The starting design was an antibody Fv set against an energy transducer TonB family protein from Cystobacterineae, possibly a single domain of it.

Target sequence: MWIPTLVLCVLSATAEVPVTPPVPLEAPPPVLPAHVPPPEIPATVLLRVTIDTAGEVSHVEVRQTAGVHFDRAAMAAAVKWRFQPARRGDVPIEVRVDVPVTFVPPVHGHHLETVEASGHGP

Starting design: VH: QVQLKESGPGILQPSQTLSLTCSFSGFSLAKNKVGASWIRQPSGKGLEWLAHIYFKDKKFYNPSLKSRLKISKDTSNNQVFLKITSVDTADTATYYCVQQLEDYWGQGTSVTVSS VL: DIVLTQSPGSLAVSLGQRATISCRASESFGDDDNTPLHWYQQKPGQPPKLLIYRASDPDSGIPDRFSGSGSRTDFTLTINPVEADDVATYYCQQDDDTSQTFGAGTKLEIK

The predicted pose of the binder on its target:
Amino acid sequence: MWIPTLVLCVLSATAEVPVTPPVPLEAPPPVLPAHVPPPEIPATVLLRVTIDTAGEVSHVEVRQTAGVHFDRAAMAAAVKWRFQPARRGDVPIEVRVDVPVTFVPPVHGHHLETVEASGHGP
Amino acid sequence: QVQLKESGPGILQPSQTLSLTCSFSGFSLAKNKVGASWIRQPSGKGLEWLAHIYFKDKKFYNPSLKSRLKISKDTSNNQVFLKITSVDTADTATYYCVQQLEDYWGQGTSVTVSS
Amino acid sequence: DIVLTQSPGSLAVSLGQRATISCRASESFGDDDNTPLHWYQQKPGQPPKLLIYRASDPDSGIPDRFSGSGSRTDFTLTINPVEADDVATYYCQQDDDTSQTFGAGTKLEIK
């Protein structure tokens, strides 16, 4: 078991306290309301997500809009996301991260596109 | 059908505390993980934002009124509250609760602070 | 503290003509690609309704004759052509996540 031992050695203290990023635990995809048509071209909402010391989303800001309906769907999903919190050393810290959320047009018969796409909900 | 219903005392005296309740129906604050805002409008005048509460209890207040305002919520009962201490006649207005993400507004509740 | 100044305070416009409402911010806010400036319509006896989202994006069901434009400090709501149903007061609003500010409103009347 050579990799775990190497990771422990690399985590040895340095002169500065390292910052580790948050890690997604649960990030359900956004769901468009049934009455909202899917986009004709990919639509990207850029969110700024505040992740608190418990790893929960405490605030969501739209940094780049893709229109009212896509922004609403992206924000509604992001408030439900959960993370392992960011840390400075062993101490959890609050961070703000920019998260792109892309809504793609439906692709009939194309499995890879429909598996990765955010669009209409179940 | 989503509805927001404000309720309050209607009339109060100066120096009393104004307590307002907003009740949501047809829309769950807990399920959607959202909060709400309070906005007021004196008769014949413009809109004034008072406060906002996020689902995780982060709160923001109009800076000019911050010392007199307290916003809170009870998500299990689908309610949001506002208190305004030490009211005077300038607090006479229609008070709206608002879920701004979805643009849901109540019909407003009229509050008069009698001199 | 951003102050929004609307002009004019009121205007009367003939049916079928263009109405132009200005909103000016005391300082620039938002980013190059995104400005959290919204327009609301309030008809007499009703709560306000969102009209234009983030300067230029109409909300669901808003007729094409409503449009918004502008950036940084200067924003415009245009109604063209004006119809009888448009008699209302129009408010601009900024939302910087920590506070909200409304303009004083512009009352639109017919003739």
């Amino acid at each position: 078991m050579w990799i775990p031992t190497l990771v422990l050695c690399v985590l040895s203290a340095t002169a500065e306290v390292p910052v580790t990023p948050p890690v997604p635990l649960e990030a359900p995809p956004p769901v468009l309301p049934a009455h909202v048509p899917p986009p004709e071209i990919p639509a990207t909402v850029l969110l700024r997500v505040t992740i608190d010391t418990a790893g929960e989303v405490s605030h969501v800001e739209v940094r780049q809009t893709a229109g009212v309906h896509f922004d609403r769907a992206a924000m509604a999903a992001a408030v439900k996301w959960r993370f392992q919190p960011a840390r400075r050393g062993d101490v959890p810290i609050e961070v703000r991260v920019d998260v792109p959320v892309t809504f793609v047009p439906p692709v009939h018969g194309h499995h890879l596109e429909t598996v990765e796409a955010s669009g209409h909900g179940p | 059908q989503v509805q927001l219903k404000e309720s309050g005392p209607g009339i109060l005296q100066p120096s009393q505390t104004l307590s307002l309740t907003c009740s949501f129906s047809g829309f769950s604050l807990a399920k959607n993980k959202v909060g709400a805002s309070w906005i007021r409008q004196p008769s014949g005048k413009g809109l004034e934002w008072l406060a906002h509460i996020y689902f995780k209890d982060k709160k923001f207040y109009n800076p000019s009124l911050k010392s007199r305002l307290k916003i809170s919520k009870d998500t299990s009962n689908n309610q949001v509250f506002l208190k305004i201490t030490s009211v005077d006649t300038a607090d006479t207005a229609t008070y709206y609760c608002v879920q701004q993400l979805e643009d849901y507004w109540g019909q407003g509740t009229s509050v008069t602070v009698s001199s | 503290d951003i102050v929004l100044t609307q002009s004019p305070g009121s205007l009367a416009v003939s049916l079928g003509q263009r109405a132009t409402i200005s909103c000016r911010a005391s300082e620039s806010f938002g980013d190059d690609d995104n400005t959290p400036l919204h327009w609301y319509q309030q008809k007499p006896g009703q709560p306000p309704k969102l009209l234009i989202y983030r300067a230029s994006d109409p909300d669901s069901g808003i007729p094409d004759r409503f449009s918004g434009s502008g950036s940084r400090t200067d924003f415009t709501l245009t109604i063209n052509p004006v119809e009888a149903d448009d008699v209302a007061t129009y408010y601009c609003q900024q939302d910087d996540d920590t506070s909200q500010t409304f303009g004083a409103g512009t009352k639109l009347e017919i003739k």

The light chain lay along target residues R63 to R72, where a strand runs through a loop into a helix. Heavy CDR-H1 and CDR-H3 met that helix, while CDR-H2 reached target E56, S58 and H59. Numbering is sequential along each chain. All structures and outcomes here were computed, with effects inferred by comparing predicted interfaces rather than measured.

## Candidate 1

Light D59S, in CDR-L2, was predicted to weaken binding. The aspartate had formed a salt bridge with target R72, whereas the neutral serine only grazed target V68. Losing the charge pair probably explains the drop.

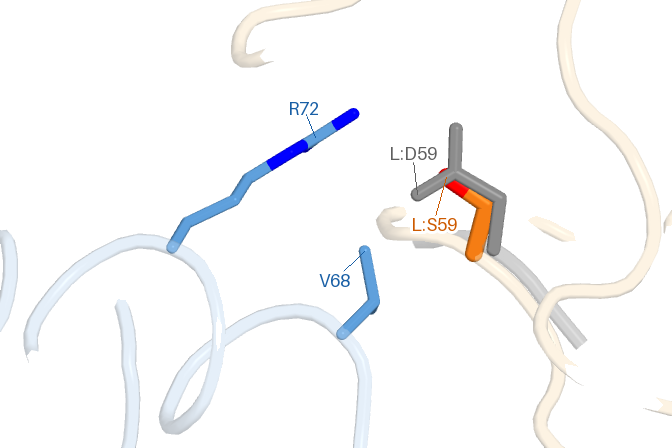
Light D59S beside target V68 and R72, with the old side chain gray, the new one orange and target residues blue. The close-ups each come from a single predicted structure, whose polar contacts are dashed; some don't hold up in repeat predictions, and the text doesn't count them.

## Candidate 2

With heavy K33N, light N34S and light R54L, predicted affinity fell sharply. Heavy K33 had rested against target V79 and K80, and light R54 against target V62 and T65; their shorter replacements made only glancing contact. Light S34 hydrogen-bonded to the target backbone at V62 instead of R63 and gave up the asparagine's packing. New contacts from heavy F55 and K58 evidently did not compensate.

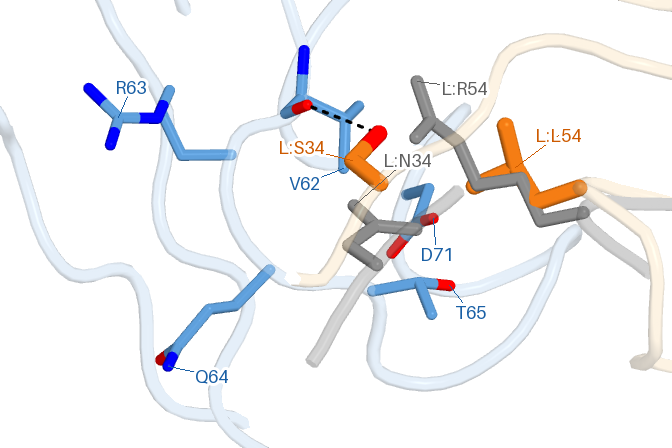
Light N34S and R54L near target V62 to T65 and D71.

## Candidate 3

Light D31E, Y53I and D97Y together were expected to reduce affinity greatly, and the complex could not be modelled reliably. Originally, light D31 paired with target R63, and light D97 sat by target H59 and the like-charged E61. Light Y53, a framework residue, lay against target G67, V68 and D71, hydrogen-bonding to the last. Any of the mutations could have been responsible.

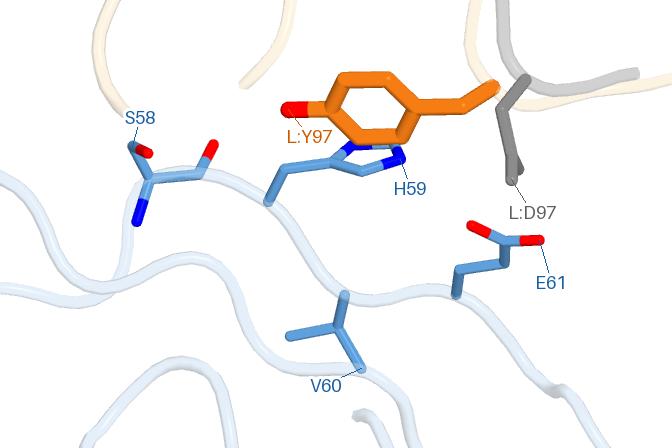
Light D97Y, laid onto the earlier design's pose, near target S58 to E61.

## Candidate 4

Combining heavy E102Y with light Y53K was computed to be highly unfavorable, leaving the binding mode uncertain. Heavy E102, in CDR-H3, had only brushed target R72. A lysine at light 53 might in principle pair with target D71, but it lacks the tyrosine's flat packing surface.

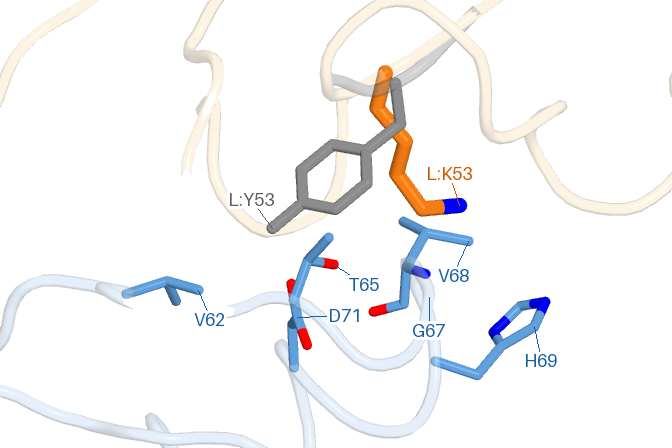
Light Y53K, overlaid on the earlier design's pose, near target G67, V68 and D71.

## Candidate 5

Light Y53E alone was predicted to weaken binding severely, with no dependable placement of the antibody. Glutamate removes the ring that covered target G67 and V68, and would put a negative charge where the hydroxyl met target D71. Both changes plausibly hurt.

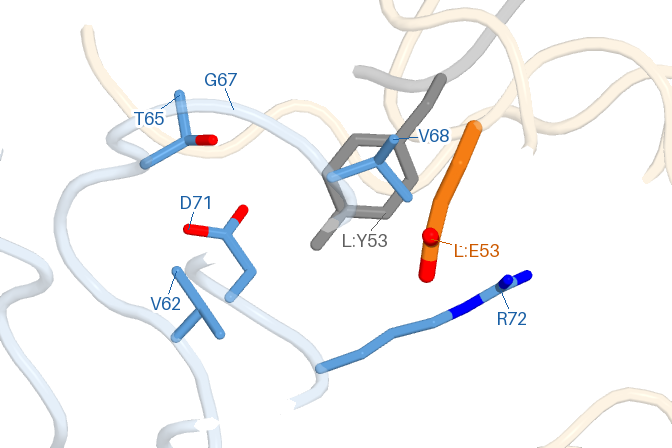
Light Y53E near target G67, V68, D71 and R72.

## Candidate 6

Predicted affinity dropped steeply for heavy Y54H plus light Y53N, and the pose was again unresolved. Heavy Y54, in CDR-H2, had leaned on target H59. Both replacements can hydrogen-bond, but both offer less surface than tyrosine, which may have mattered at either site.

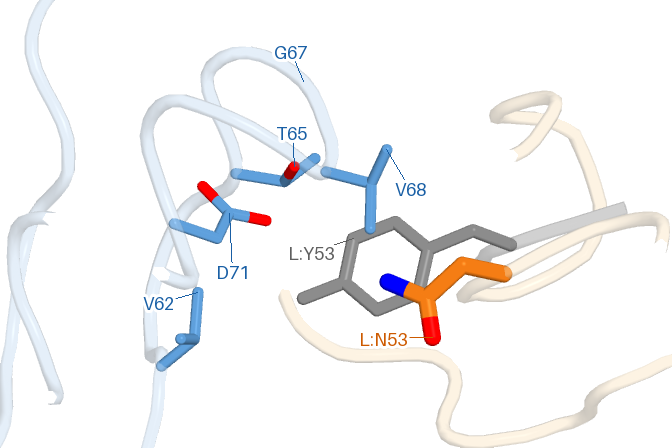
Light Y53N near target G67, V68 and D71.

## Candidate 7

Light R54Y, in CDR-L2, was expected to reduce affinity substantially. Tyrosine touched target V62 and T65 just as arginine had, so those contacts do not explain the loss. One possibility is that the positive charge suited nearby target D71.

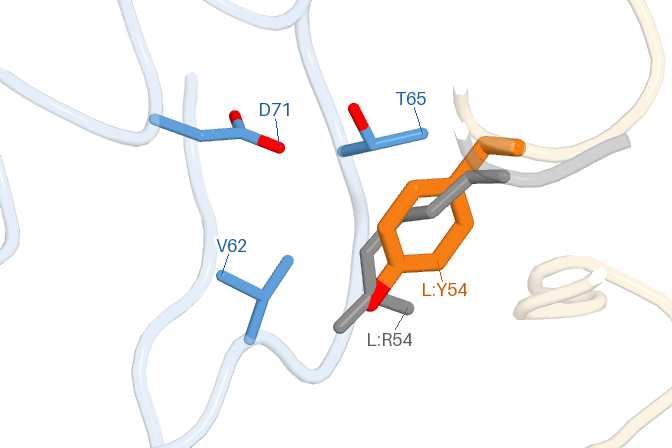
Light R54Y among target V62, T65 and D71.

## Candidate 8

Heavy Y54W with light Y53H was computed to be strongly unfavorable and yielded no trustworthy complex. This enlarged the ring facing target H59 and shrank the one facing target D71. Histidine may be too short to replace light Y53, though the two effects could not be separated.

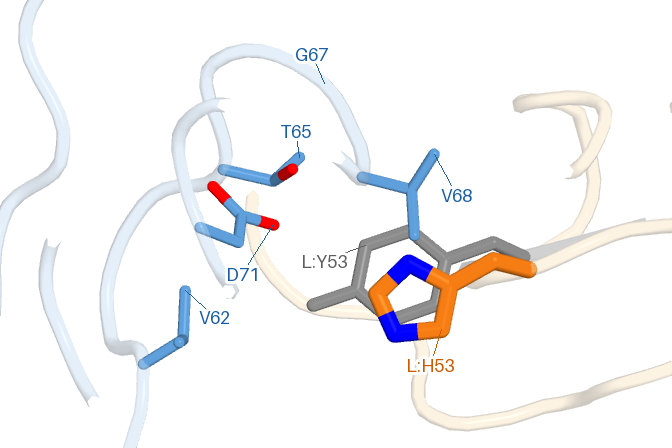
Light Y53H near target G67, V68 and D71.

## Candidate 9

For heavy Y54W, heavy K56Q and light R54A, predicted affinity fell a long way, and the antibody's position was uncertain. Glutamine could not keep heavy K56's salt bridge to target E56, and alanine removed most of the side chain that had met target V62 and T65. Losing these positive charges may have contributed.

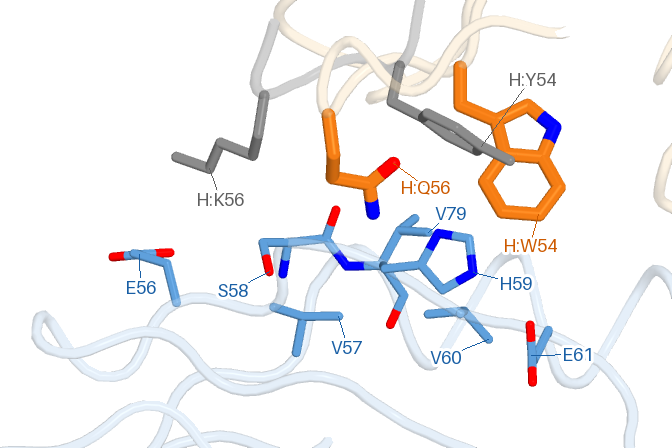
Heavy K56Q and Y54W near target E56 to E61 and V79.

## Candidate 10

Heavy E102Y by itself was predicted to strengthen binding, and it was carried forward in the best design so far. Like the glutamate, the tyrosine merely skimmed target R72, but it also reached target A76. Such light contact hardly explains the gain, although a ring may suit this partly nonpolar helix face. In hindsight, light Y53K was the likely problem in candidate 4.

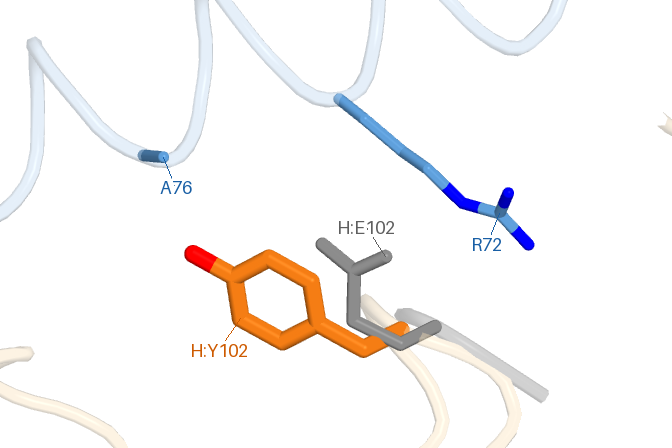
Heavy E102Y beside target R72 and A76.

## Candidate 11

Heavy K33V and Y54H were expected to reduce affinity markedly relative to the best design so far. Valine still met target V79 and K80, and histidine still met target H59. Heavy K56 lost touch with target S58, while light R54 gained a hydrogen bond to the backbone of target V62. These modest shifts leave the large decline unexplained.

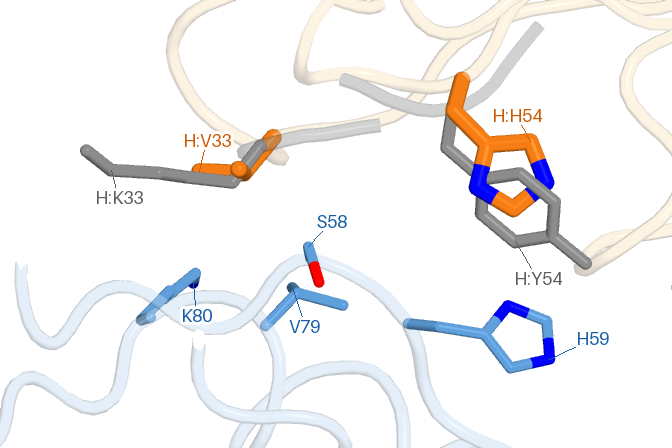
Heavy K33V and Y54H near target S58, H59, V79 and K80.

## Candidate 12

The combination of heavy L101R, light Y53G and light P58T was computed to be very unfavorable, with no credible pose. Heavy L101 had nestled against target R72, M75 and A76, its backbone hydrogen-bonding to R72, so arginine would bring like charges together. Glycine erased the light 53 side chain, while light P58 had scarcely reached target V68. No single mutation can be blamed.

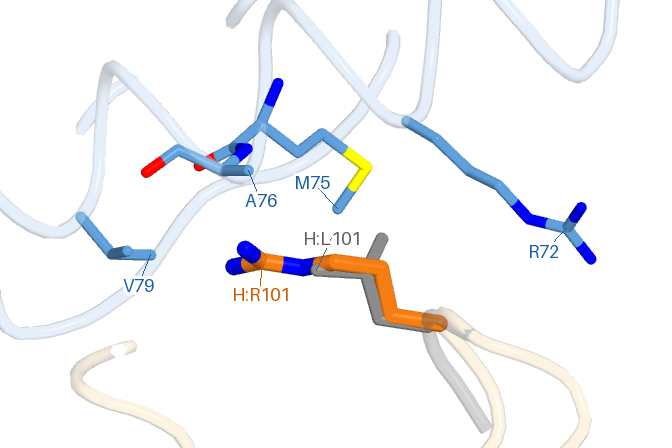
Heavy L101R, placed on the earlier design's pose, near target R72, M75, A76 and V79.

## Candidate 13

Predicted affinity rose with heavy Y54W and light N34A, and both were kept. The broader tryptophan extended its contact from target H59 to V60. Light N34, which by then lay only against target R63, gave way to an alanine touching target V62, R63 and Q64. Neighboring light D33 gained a backbone-to-backbone hydrogen bond with target T65, suggesting that a smaller residue let CDR-L1 settle closer. Credit belongs to the pair.

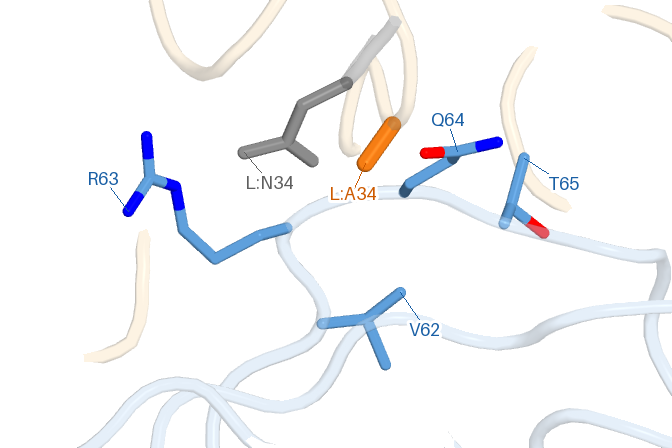
Light N34A along target V62 to T65.

## Candidate 14

Heavy K56R, heavy F60H and light D97G were expected to enhance affinity, and all joined the best design so far. The arginine stayed against target E56 and S58 but formed its salt bridge with target D52, while heavy K33 took up the pairing with E56. Heavy H60 touched target H59 more lightly than phenylalanine had. Light G97 removed a negative charge near target E61 and hydrogen-bonded through its backbone to target H59. Better charge matching is a plausible reason, though no mutation was tested alone.

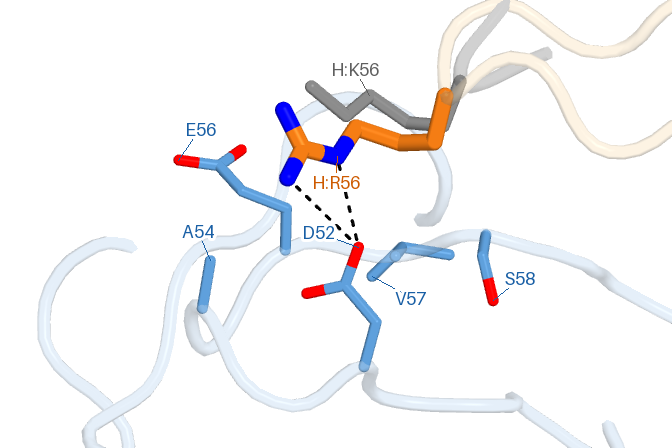
Heavy K56R near target D52, E56 and S58.

## Candidate 15

Heavy Y102E, which restored the original residue, was predicted to weaken binding considerably. The faint contact with target A76 disappeared, as did heavy K58's contact with target H59. That seems little for so large an effect, but it agreed with candidate 10 in favoring tyrosine.

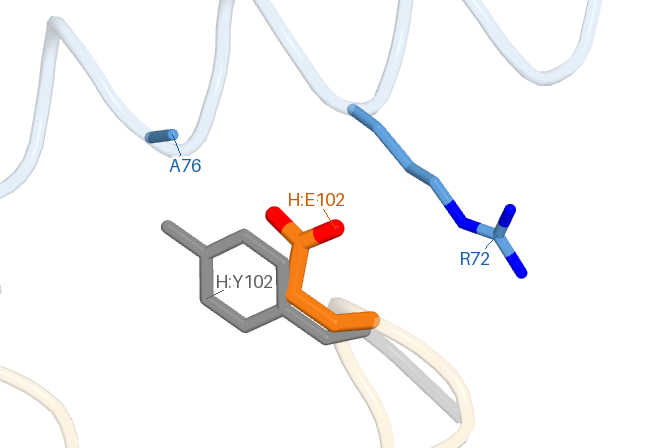
Heavy Y102E beside target R72 and A76.

## Candidate 16

With light Y53N, R54Y and S60D, predicted affinity fell heavily. Light N53 retained contact with target V68 but lost G67 and the hydrogen bond to D71. Light Y54 could not maintain the salt bridge that the arginine had by then formed with target D71. Light D60 pressed closer to target H69 than serine had, while heavy R56 returned from target D52 to E56 and heavy K33 lost its salt bridge. Stripping target D71 of both partners probably contributed.

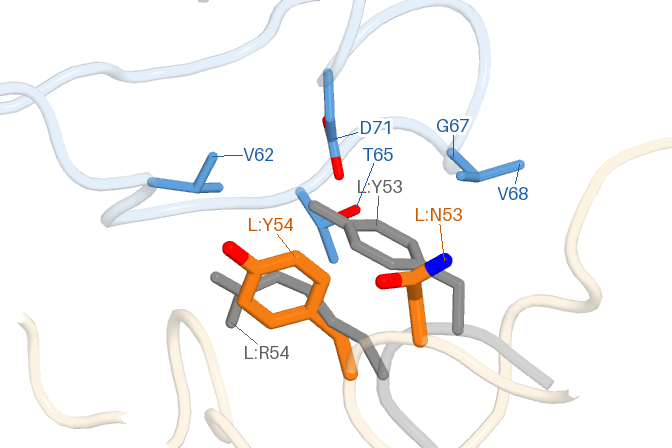
Light R54Y and Y53N near target V62, T65, G67, V68 and D71.

## What this target wants

The best design overall was candidate 14, carrying heavy Y54W, K56R, F60H and E102Y with light N34A and D97G. Its interface was confidently modelled, and it was predicted to bind far more strongly than the start.

Final design: VH: QVQLKESGPGILQPSQTLSLTCSFSGFSLAKNKVGASWIRQPSGKGLEWLAHIWFRDKKHYNPSLKSRLKISKDTSNNQVFLKITSVDTADTATYYCVQQLYDYWGQGTSVTVSS VL: DIVLTQSPGSLAVSLGQRATISCRASESFGDDDATPLHWYQQKPGQPPKLLIYRASDPDSGIPDRFSGSGSRTDFTLTINPVEADDVATYYCQQDDGTSQTFGAGTKLEIK

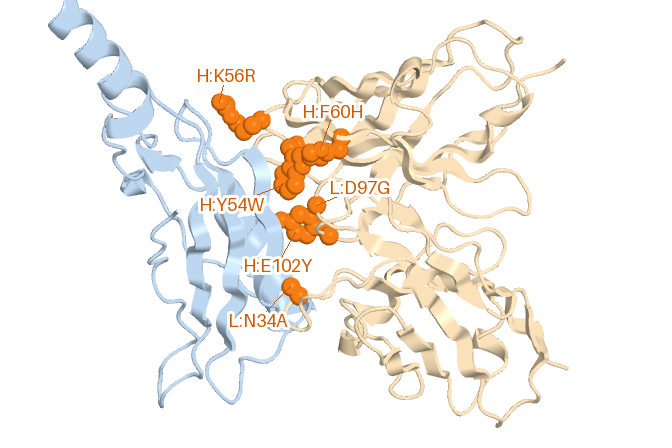
The final complex, with the target pale blue, the binder pale orange and side chains that differ from the start as orange spheres.

The predictions favor tyrosine at light 53 and arginine at light 54, together covering target V62, T65, G67 and V68 and engaging D71. Near target R72, they favor an acid at light 59 and tyrosine at heavy 102. These preferences have the firmest support, since each position was mutated alone.

More tentatively, they favor leucine at heavy 101 against target M75 and A76, a large aromatic at heavy 54 over target H59 and V60, and positive side chains at heavy 33 and 56 facing target D52 and E56. Small residues at light 34 and 97 appear to suit close approach and backbone hydrogen bonding.

The changes to avoid are replacing light Y53 or R54, which always came with a large predicted loss, and removing the charge opposite target R72 at light 59. Acids facing target D71, and probably E61, also look unfavorable.